# Reshaping an antibody against a FeoA-like protein

The starting design was an antibody Fv, modelled against a FeoA-like domain-containing protein from a marine sediment metagenome.

Target: MTIDQLQSGQQGIITKVNCSDDWIQRLMVLGLVEGARVEYVGAAIGGDPIEIKLFGAPMSIQRKHAGKFFVNEIQN

Starting design: VH: QVQLQESGAEVMKPGASVKISCKATGYTLTNDYIEWMKQRPGGGLEYIGEIDTFDGFTYYNEKFKGKATFTADTSSNTAYMQLSSLTSEDSAVYYCARLGKYGVYWGQGTTLTVSS VL: DIELTQSPATLSVTPGDSVSLSCRASQSISDYLHWYQQKSHEPPRLLIKYTSTSMSGIPSRFSGSGSGTDFTLSINSVETEDFGMYFCGQDKKEPDTFGGGTKLEIK

Structure prediction before any mutation:
Amino acid sequence: MTIDQLQSGQQGIITKVNCSDDWIQRLMVLGLVEGARVEYVGAAIGGDPIEIKLFGAPMSIQRKHAGKFFVNEIQN
Amino acid sequence: QVQLQESGAEVMKPGASVKISCKATGYTLTNDYIEWMKQRPGGGLEYIGEIDTFDGFTYYNEKFKGKATFTADTSSNTAYMQLSSLTSEDSAVYYCARLGKYGVYWGQGTTLTVSS
Amino acid sequence: DIELTQSPATLSVTPGDSVSLSCRASQSISDYLHWYQQKSHEPPRLLIKYTSTSMSGIPSRFSGSGSGTDFTLSINSVETEDFGMYFCGQDKKEPDTFGGGTKLEIK
Repeated sequence: MTIDQLQSGQQGIITKVNCSDDWIQRLMVLGLVEGARVEYVGAAIGGDPIEIKLFGAPMSIQRKHAGKFFVNEIQN
Repeated sequence: QVQLQESGAEVMKPGASVKISCKATGYTLTNDYIEWMKQRPGGGLEYIGEIDTFDGFTYYNEKFKGKATFTADTSSNTAYMQLSSLTSEDSAVYYCARLGKYGVYWGQGTTLTVSS
Repeated sequence: DIELTQSPATLSVTPGDSVSLSCRASQSISDYLHWYQQKSHEPPRLLIKYTSTSMSGIPSRFSGSGSGTDFTLSINSVETEDFGMYFCGQDKKEPDTFGGGTKLEIK
């Protein structure tokens, strides 16, 4: 599953990044890399952009870019 | 109320450059994605690219690399698109849109006419 | 680039008719398909995002369906204000692309 398929309050660990362009490389520089833990917070009106937490800091990501970050959902 | 106000219509000669502005009102242009589209008469929409106003990061559709350049000035709350080396193929209406799905906030459009 | 093919190119209808507009993608775009309305001399207006999610203020007579490569915009009981151009757009794979449009016109 990918980041954009999480729901509010769910967390995941990034397992794979489909790096195809400069947007994805920029997001990886910001810390969205394999092994990173993310929390899905919510979405703006219209379901995009998505708000996530990375290392406790909020950031906005476009849904089309979130779909290039594969995650394993974290259970209790 | 949130609005995007684009600069007025332009008539340009081939080979010139033009800079189209997109001023945000009703909110501060920070942590935002401004997208740019082209629409030729009788044609559909073409995505030119976008800018992240937080740090100025840009993405360009390959078709427009070297043609379009995006900037943003957060102090004036304005995003810009420069088109260079104008030809008649650049005659179109150009839109800016704030991300929230292309359609949350659109500028009114800037008509560019390039004539010899 | 992902090609979006809209059909028909023109729909001529009487107010009160129900219509369906088709958009087909050259490859799977999951649900990353959006519908826009554009009236003369106006910017496009987003109607439906992500296949089926209506934007705030859009009349309930507009609905979207589909997935993967085949998508439909439905308008139940067309009103006179609905005439104009309708575009589909995708943002699954960059560059973002748009269909050629369907003109909805009065019969």

Antibody residues are marked VH or VL and numbered sequentially along each chain. All structures and outcomes here are computed predictions, with no experiment behind them.

VH Y33, F57 and Y59 gathered around the target's helical W23, while VH D52 and D55 formed salt bridges with target R26. VH E50, VL E94 and VL D96 paired with target K64, and VL D31 with target R63.

## Step 1: VH D52->T, F54->A, D55->Y and VL Y50->E

These changes were predicted to be damaging. VH D52 and D55 had paired with target R26, which VH F54 grazed, and VL Y50 had hydrogen-bonded to target D48. No reliable complex emerged, perhaps because R26 lost its acidic partners while D48 faced a like charge.

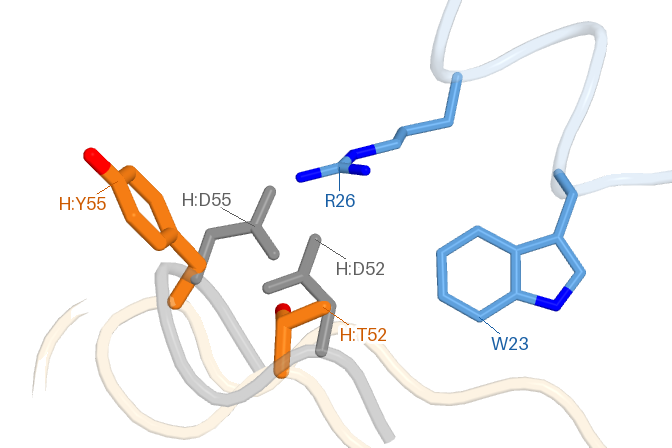
VH D55->Y and D52->T on the earlier pose near W23 and R26, with old side chains gray, new ones orange and target residues blue. In every panel, a dashed line is a polar contact in that particular model; the discussion ignores those that don't recur across predictions.

## Step 2: VH T58->A and VL M55->L

This pair was predicted to be harmless but no real gain, so the starting design remained the current lead. VH A58 gained a faint contact with target W23, and VL L55 lost methionine's faint contact with target G46. Both positions appeared peripheral.

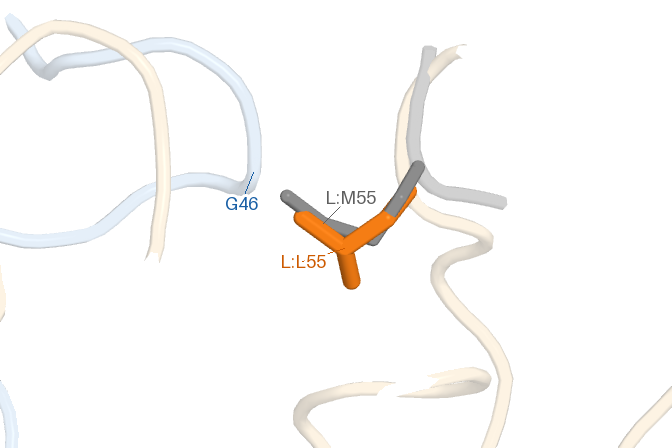
VL M55->L near target G46.

## Step 3: VH Y102->E and VL M55->L

The predicted effect was negative. VH Y102, in CDR-H3, had no lasting contact to lose, and the leucine had just been tolerated. Suspicion fell on the glutamate in this setting, but the contacts did not explain why the placement became uncertain.

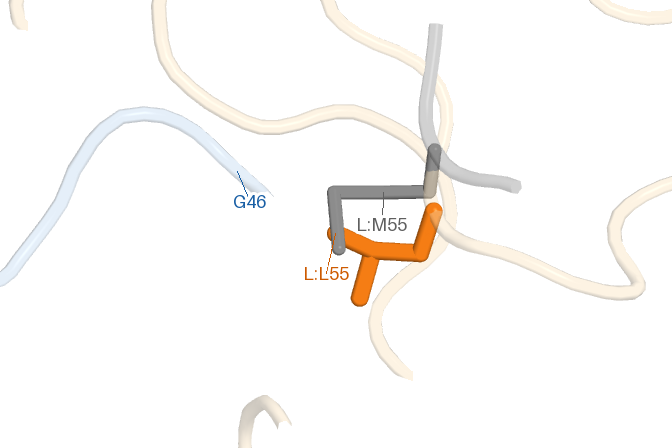
VL M55->L beside target G46.

## Step 4: VH E50->L and VL Y32->E

Together these were predicted to be harmful. VH E50 had touched target W23, hydrogen-bonded to Q62 and paired with K64; leucine can supply neither polar interaction. VL Y32 had rested against target R63 and K64 and hydrogen-bonded to D4. Either loss might explain the unsettled complex.

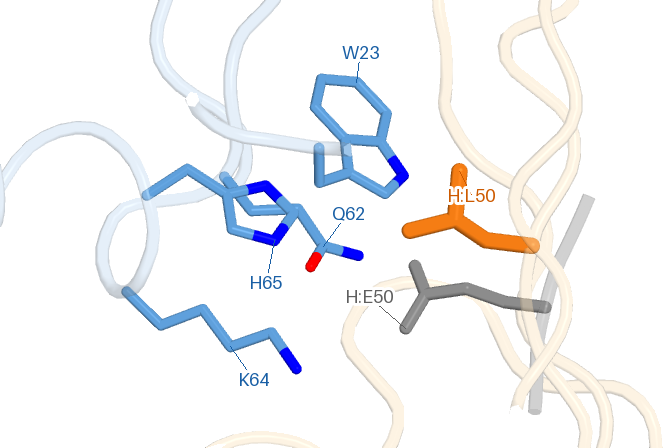
VH E50->L among target W23, Q62, K64 and H65.

## Step 5: VL M55->L and K92->F

The two changes were predicted to be tolerated, without displacing the current lead. In CDR-L3, VL K92 had only brushed target K68, whereas F92 hydrogen-bonded to it through its backbone. Lost packing against target D48, Q62 and R63 may have offset this.

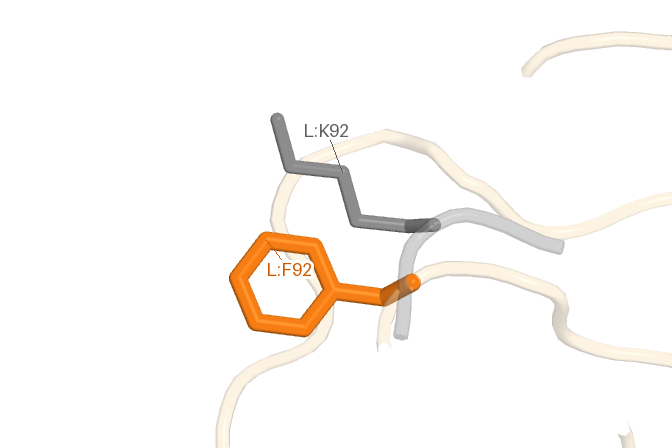
VL K92->F, with no target residue close enough to draw.

## Step 6: VH Y102->E and VL I29->V, M55->L, K92->F

This combination was predicted to be advantageous and became the current lead. VL F92 now lay against target K68 as well as bonding to it. VH E102 grazed target G46, while VL V29 and L55 made no lasting contact.

The antibody also shifted. VH E35 paired with target K64, VH Y33 reached P49, and VH R98 bonded to the I45 backbone, while VL D31 let go of R63. Changes that had been neutral or part of a harmful pair thus helped as a set, possibly through this repositioning.

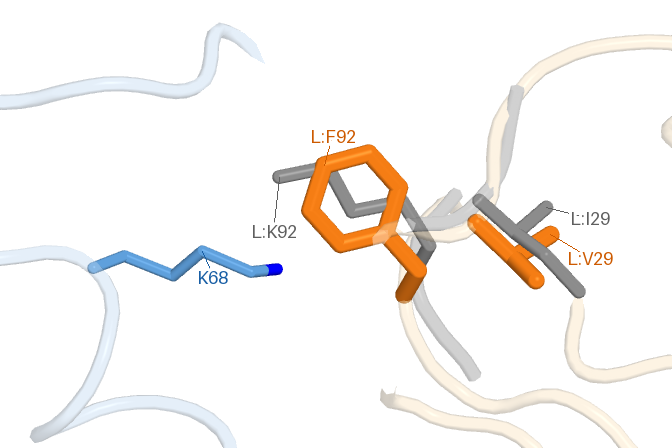
VL K92->F and I29->V near target K68, with the old binder laid onto the new pose.

## Step 7: VH Y59->F, L99->Q, G100->I and VL F92->E

The set was predicted to be damaging. VH Y59 had contacted target D22 and W23, VH L99 and G100 had skimmed target D48, and VL F92 had leaned on target K68. No dependable arrangement was found; isoleucine may have crowded a loop where glycine fitted.

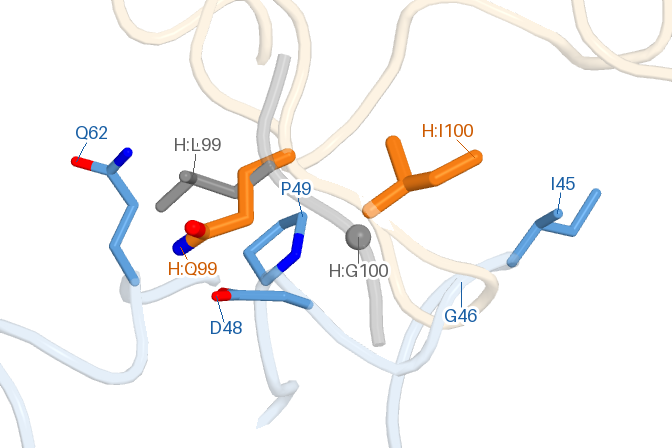
VH L99->Q and G100->I on the earlier pose, near target G46, D48 and Q62.

## Step 8: VH L99->E and K101->E

These CDR-H3 changes were predicted to be helpful and were carried forward. VH E101 kept lysine's backbone hydrogen bond to target G46 and added a salt bridge with R63, a plausible benefit of reversing the charge. VH E99, like leucine, only skimmed target D48 and Q62. Elsewhere, VH V2 and Y27 closed against target I45.

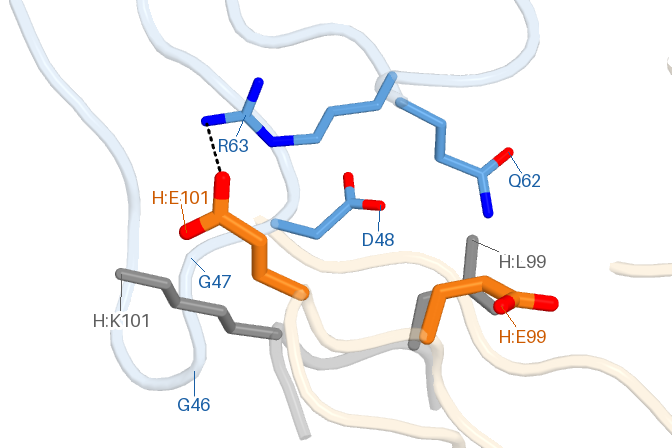
VH K101->E and L99->E near target G46, G47, D48, Q62 and R63.

## Step 9: VH T28->S and E101->K

Here the predicted effect was strongly negative. VH T28 had no regular target contact, so the likelier cause was the lysine, which replaced the salt bridge to target R63 with a like charge. Earlier leads had accommodated lysine, but this variant could not be placed reliably.

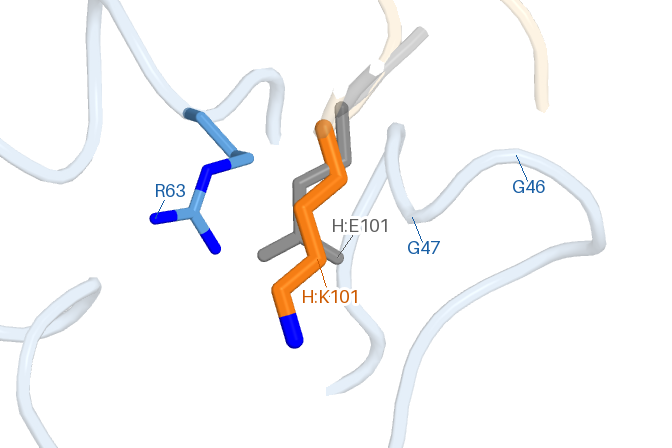
VH E101->K near target G46, G47 and R63.

## Step 10: VH E50->L and D55->E

This pair was predicted to be severely harmful, and the complex was poorly defined. Leucine again removed the polar links from VH E50 to target Q62 and K64. VH E55 kept the charge that had paired with target R26, making leucine the stronger suspect, although the longer acid could also have mattered.

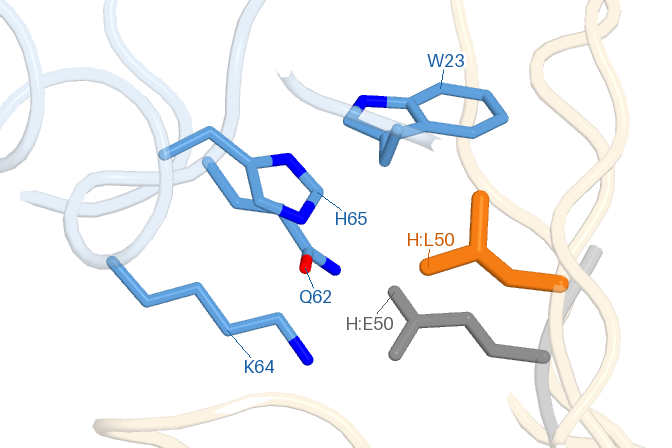
VH E50->L beside target W23, Q62 and K64.

## Step 11: VH Y33->D and R98->G

These were predicted to be highly damaging. The VH Y33 ring had contacted target W23, P49, I61 and Q62, and the residue had bonded to the S60 backbone. VH R98 had bonded to the backbone of target I45 and D48. The smaller replacements probably lacked that reach, and no clear binding mode remained.

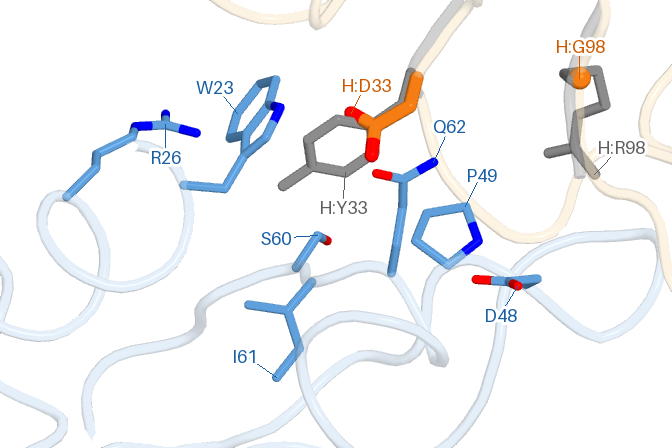
VH Y33->D and R98->G on the earlier pose, near target W23, D48, P49 and Q62.

## Step 12: VH T28->S and VL L55->I, F92->K, D96->E

The predicted effect was sharply negative, with no trustworthy placement. VH T28 and VL L55 had lain outside the contacts. VL K92 may have been repelled by target K68, to which F92 had bonded, and lengthening VL D96 may have disturbed its salt bridge with target K64.

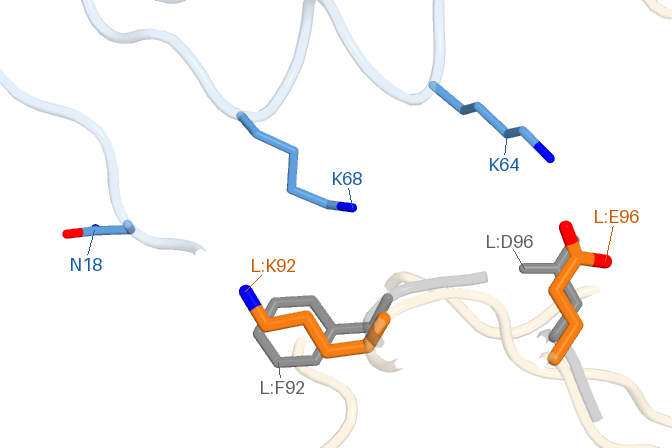
VL F92->K and D96->E on the earlier pose, near target N18, K64 and K68.

## Step 13: VH R98->Y and G100->S

The pair was predicted to be very harmful, leaving the fit unresolved. Tyrosine probably could not reproduce the bonds from VH R98 to the target's I45 and D48 backbone. Serine also added a side chain where VH G100 had skimmed target G46 and D48.

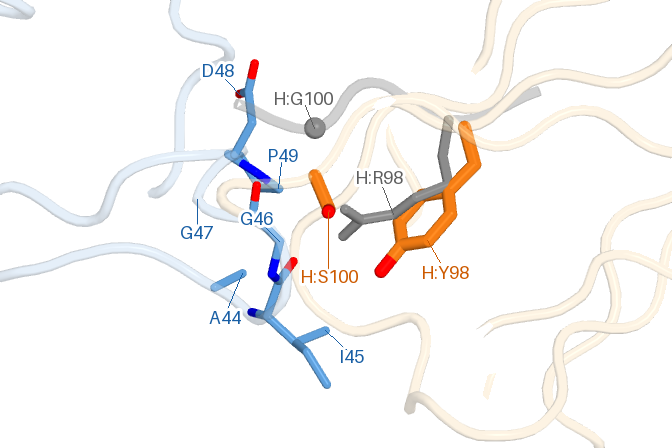
VH R98->Y and G100->S on the earlier pose, along target A44 to P49.

## Step 14: VH Y33->W and VL E94->W

Two tryptophans were predicted to be severely damaging. The one at VH 33 lacked tyrosine's hydroxyl, the likely link to the target's S60 backbone. VL E94 had bonded to the backbone of target D22 and W23, despite the neighbouring acids D21 and D22. Excess bulk at either site might explain why no convincing complex formed.

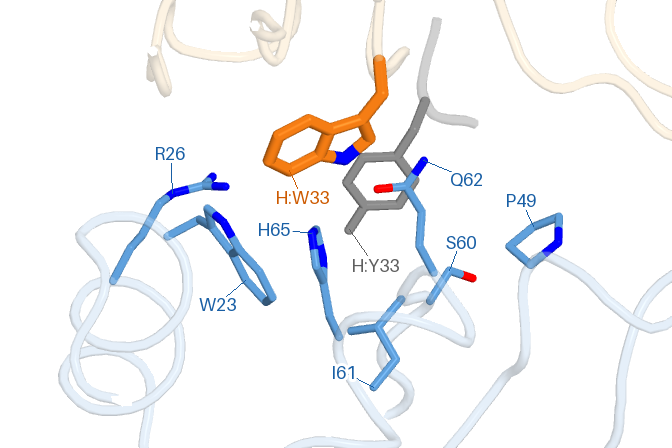
VH Y33->W among target W23, P49, S60, I61 and Q62.

## Step 15: VL F92->K and E94->H

A strongly negative effect was predicted, and the antibody's position was uncertain. Lysine at VL 92 again put a positive charge near target K68. Histidine removed the clash of charges between VL E94 and target D21 and D22, but its ring may have fitted poorly.

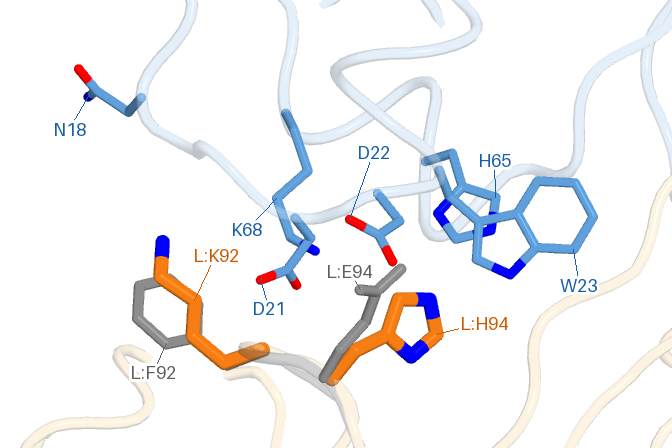
VL E94->H and F92->K on the earlier pose, near target D21, D22, W23 and K68.

## Step 16: VH R98->N and VL D91->K

These changes were predicted to be highly harmful, yielding no credible fit. Asparagine was probably too short to replace VH R98 against the target's I45 and D48 backbone. VL D91 had rested against target K64, where another lysine would be expected to repel.

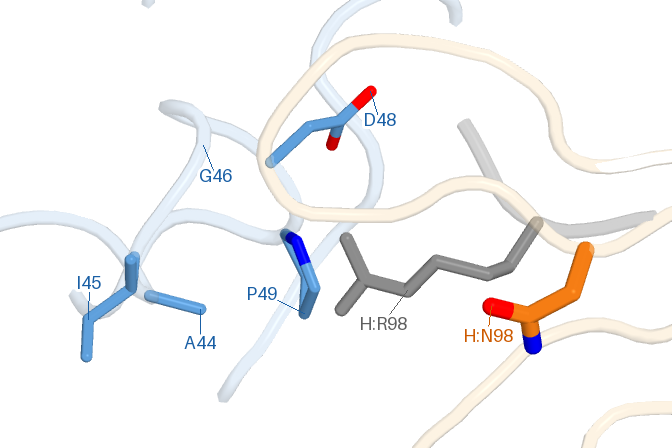
VH R98->N near target I45, G46 and D48.

## Step 17: VH E101->T and VL E94->M

This pair was predicted to be advantageous and became the current lead. VH T101 gave up the salt bridge with target R63 but still touched it and added hydrogen bonding to the G46 backbone, so an acid was not essential there. VL M94 kept its backbone bond to target D21 and nestled against W23 and H65, plausibly trading repulsion for nonpolar contact.

VL Y32 and F92 gained bonds to target K64 and S20, respectively. Meanwhile, VH E50 let go of target W23 and Q62, and VH D52 of R26.

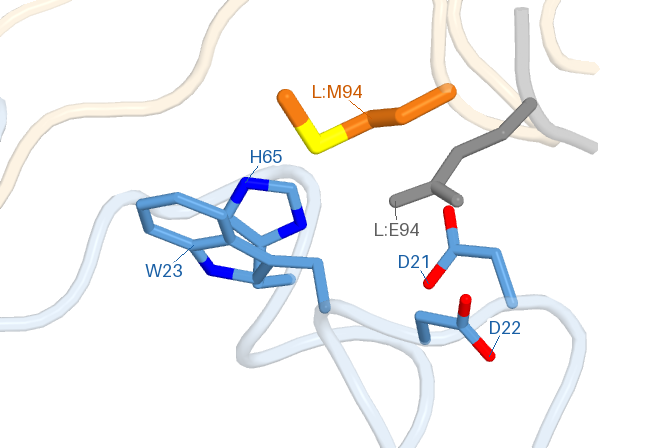
VL E94->M near target D21, D22, W23 and H65.

## The final design

The best design came from step 17. It carried VH L99->E, K101->T and Y102->E, with VL I29->V, M55->L, K92->F and E94->M. It was predicted to be far better than the start, with moderate confidence in its interface.

Final design: VH: QVQLQESGAEVMKPGASVKISCKATGYTLTNDYIEWMKQRPGGGLEYIGEIDTFDGFTYYNEKFKGKATFTADTSSNTAYMQLSSLTSEDSAVYYCAREGTEGVYWGQGTTLTVSS VL: DIELTQSPATLSVTPGDSVSLSCRASQSVSDYLHWYQQKSHEPPRLLIKYTSTSLSGIPSRFSGSGSGTDFTLSINSVETEDFGMYFCGQDFKMPDTFGGGTKLEIK

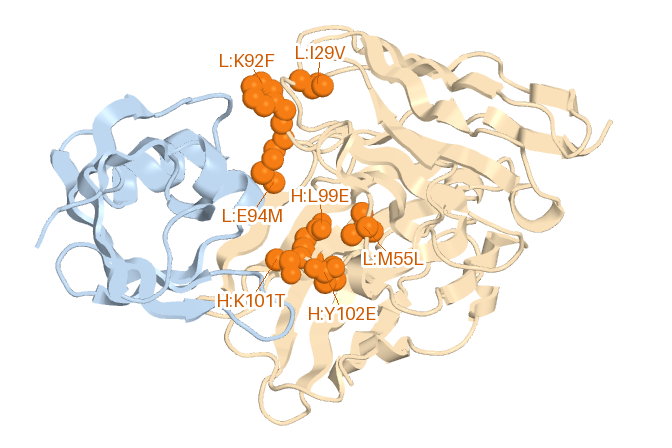
The final complex, with the target pale blue, the binder pale orange and side chains that differ from the start as orange spheres.

## What this target wants

The predictions favored aromatic and flexible nonpolar side chains around target W23, supplied by VH Y33, F57, Y59 and VL M94. Target K64 suited acids at VH E35 and VL D96, with VL Y32 and D91 alongside, and VL F92 covered target S20 and K68. The target loop from I45 to D48 offered backbone hydrogen bonds to a long donor at VH R98 and a small polar residue at VH T101.

The predictions disfavored lysine facing target R63, K64 or K68 once the antibody had shifted. They also argued against replacing VH Y33, R98 or G100, or putting leucine at VH 50. Because changes always came in groups, these preferences are inferences about combinations, and no single residue's contribution was established.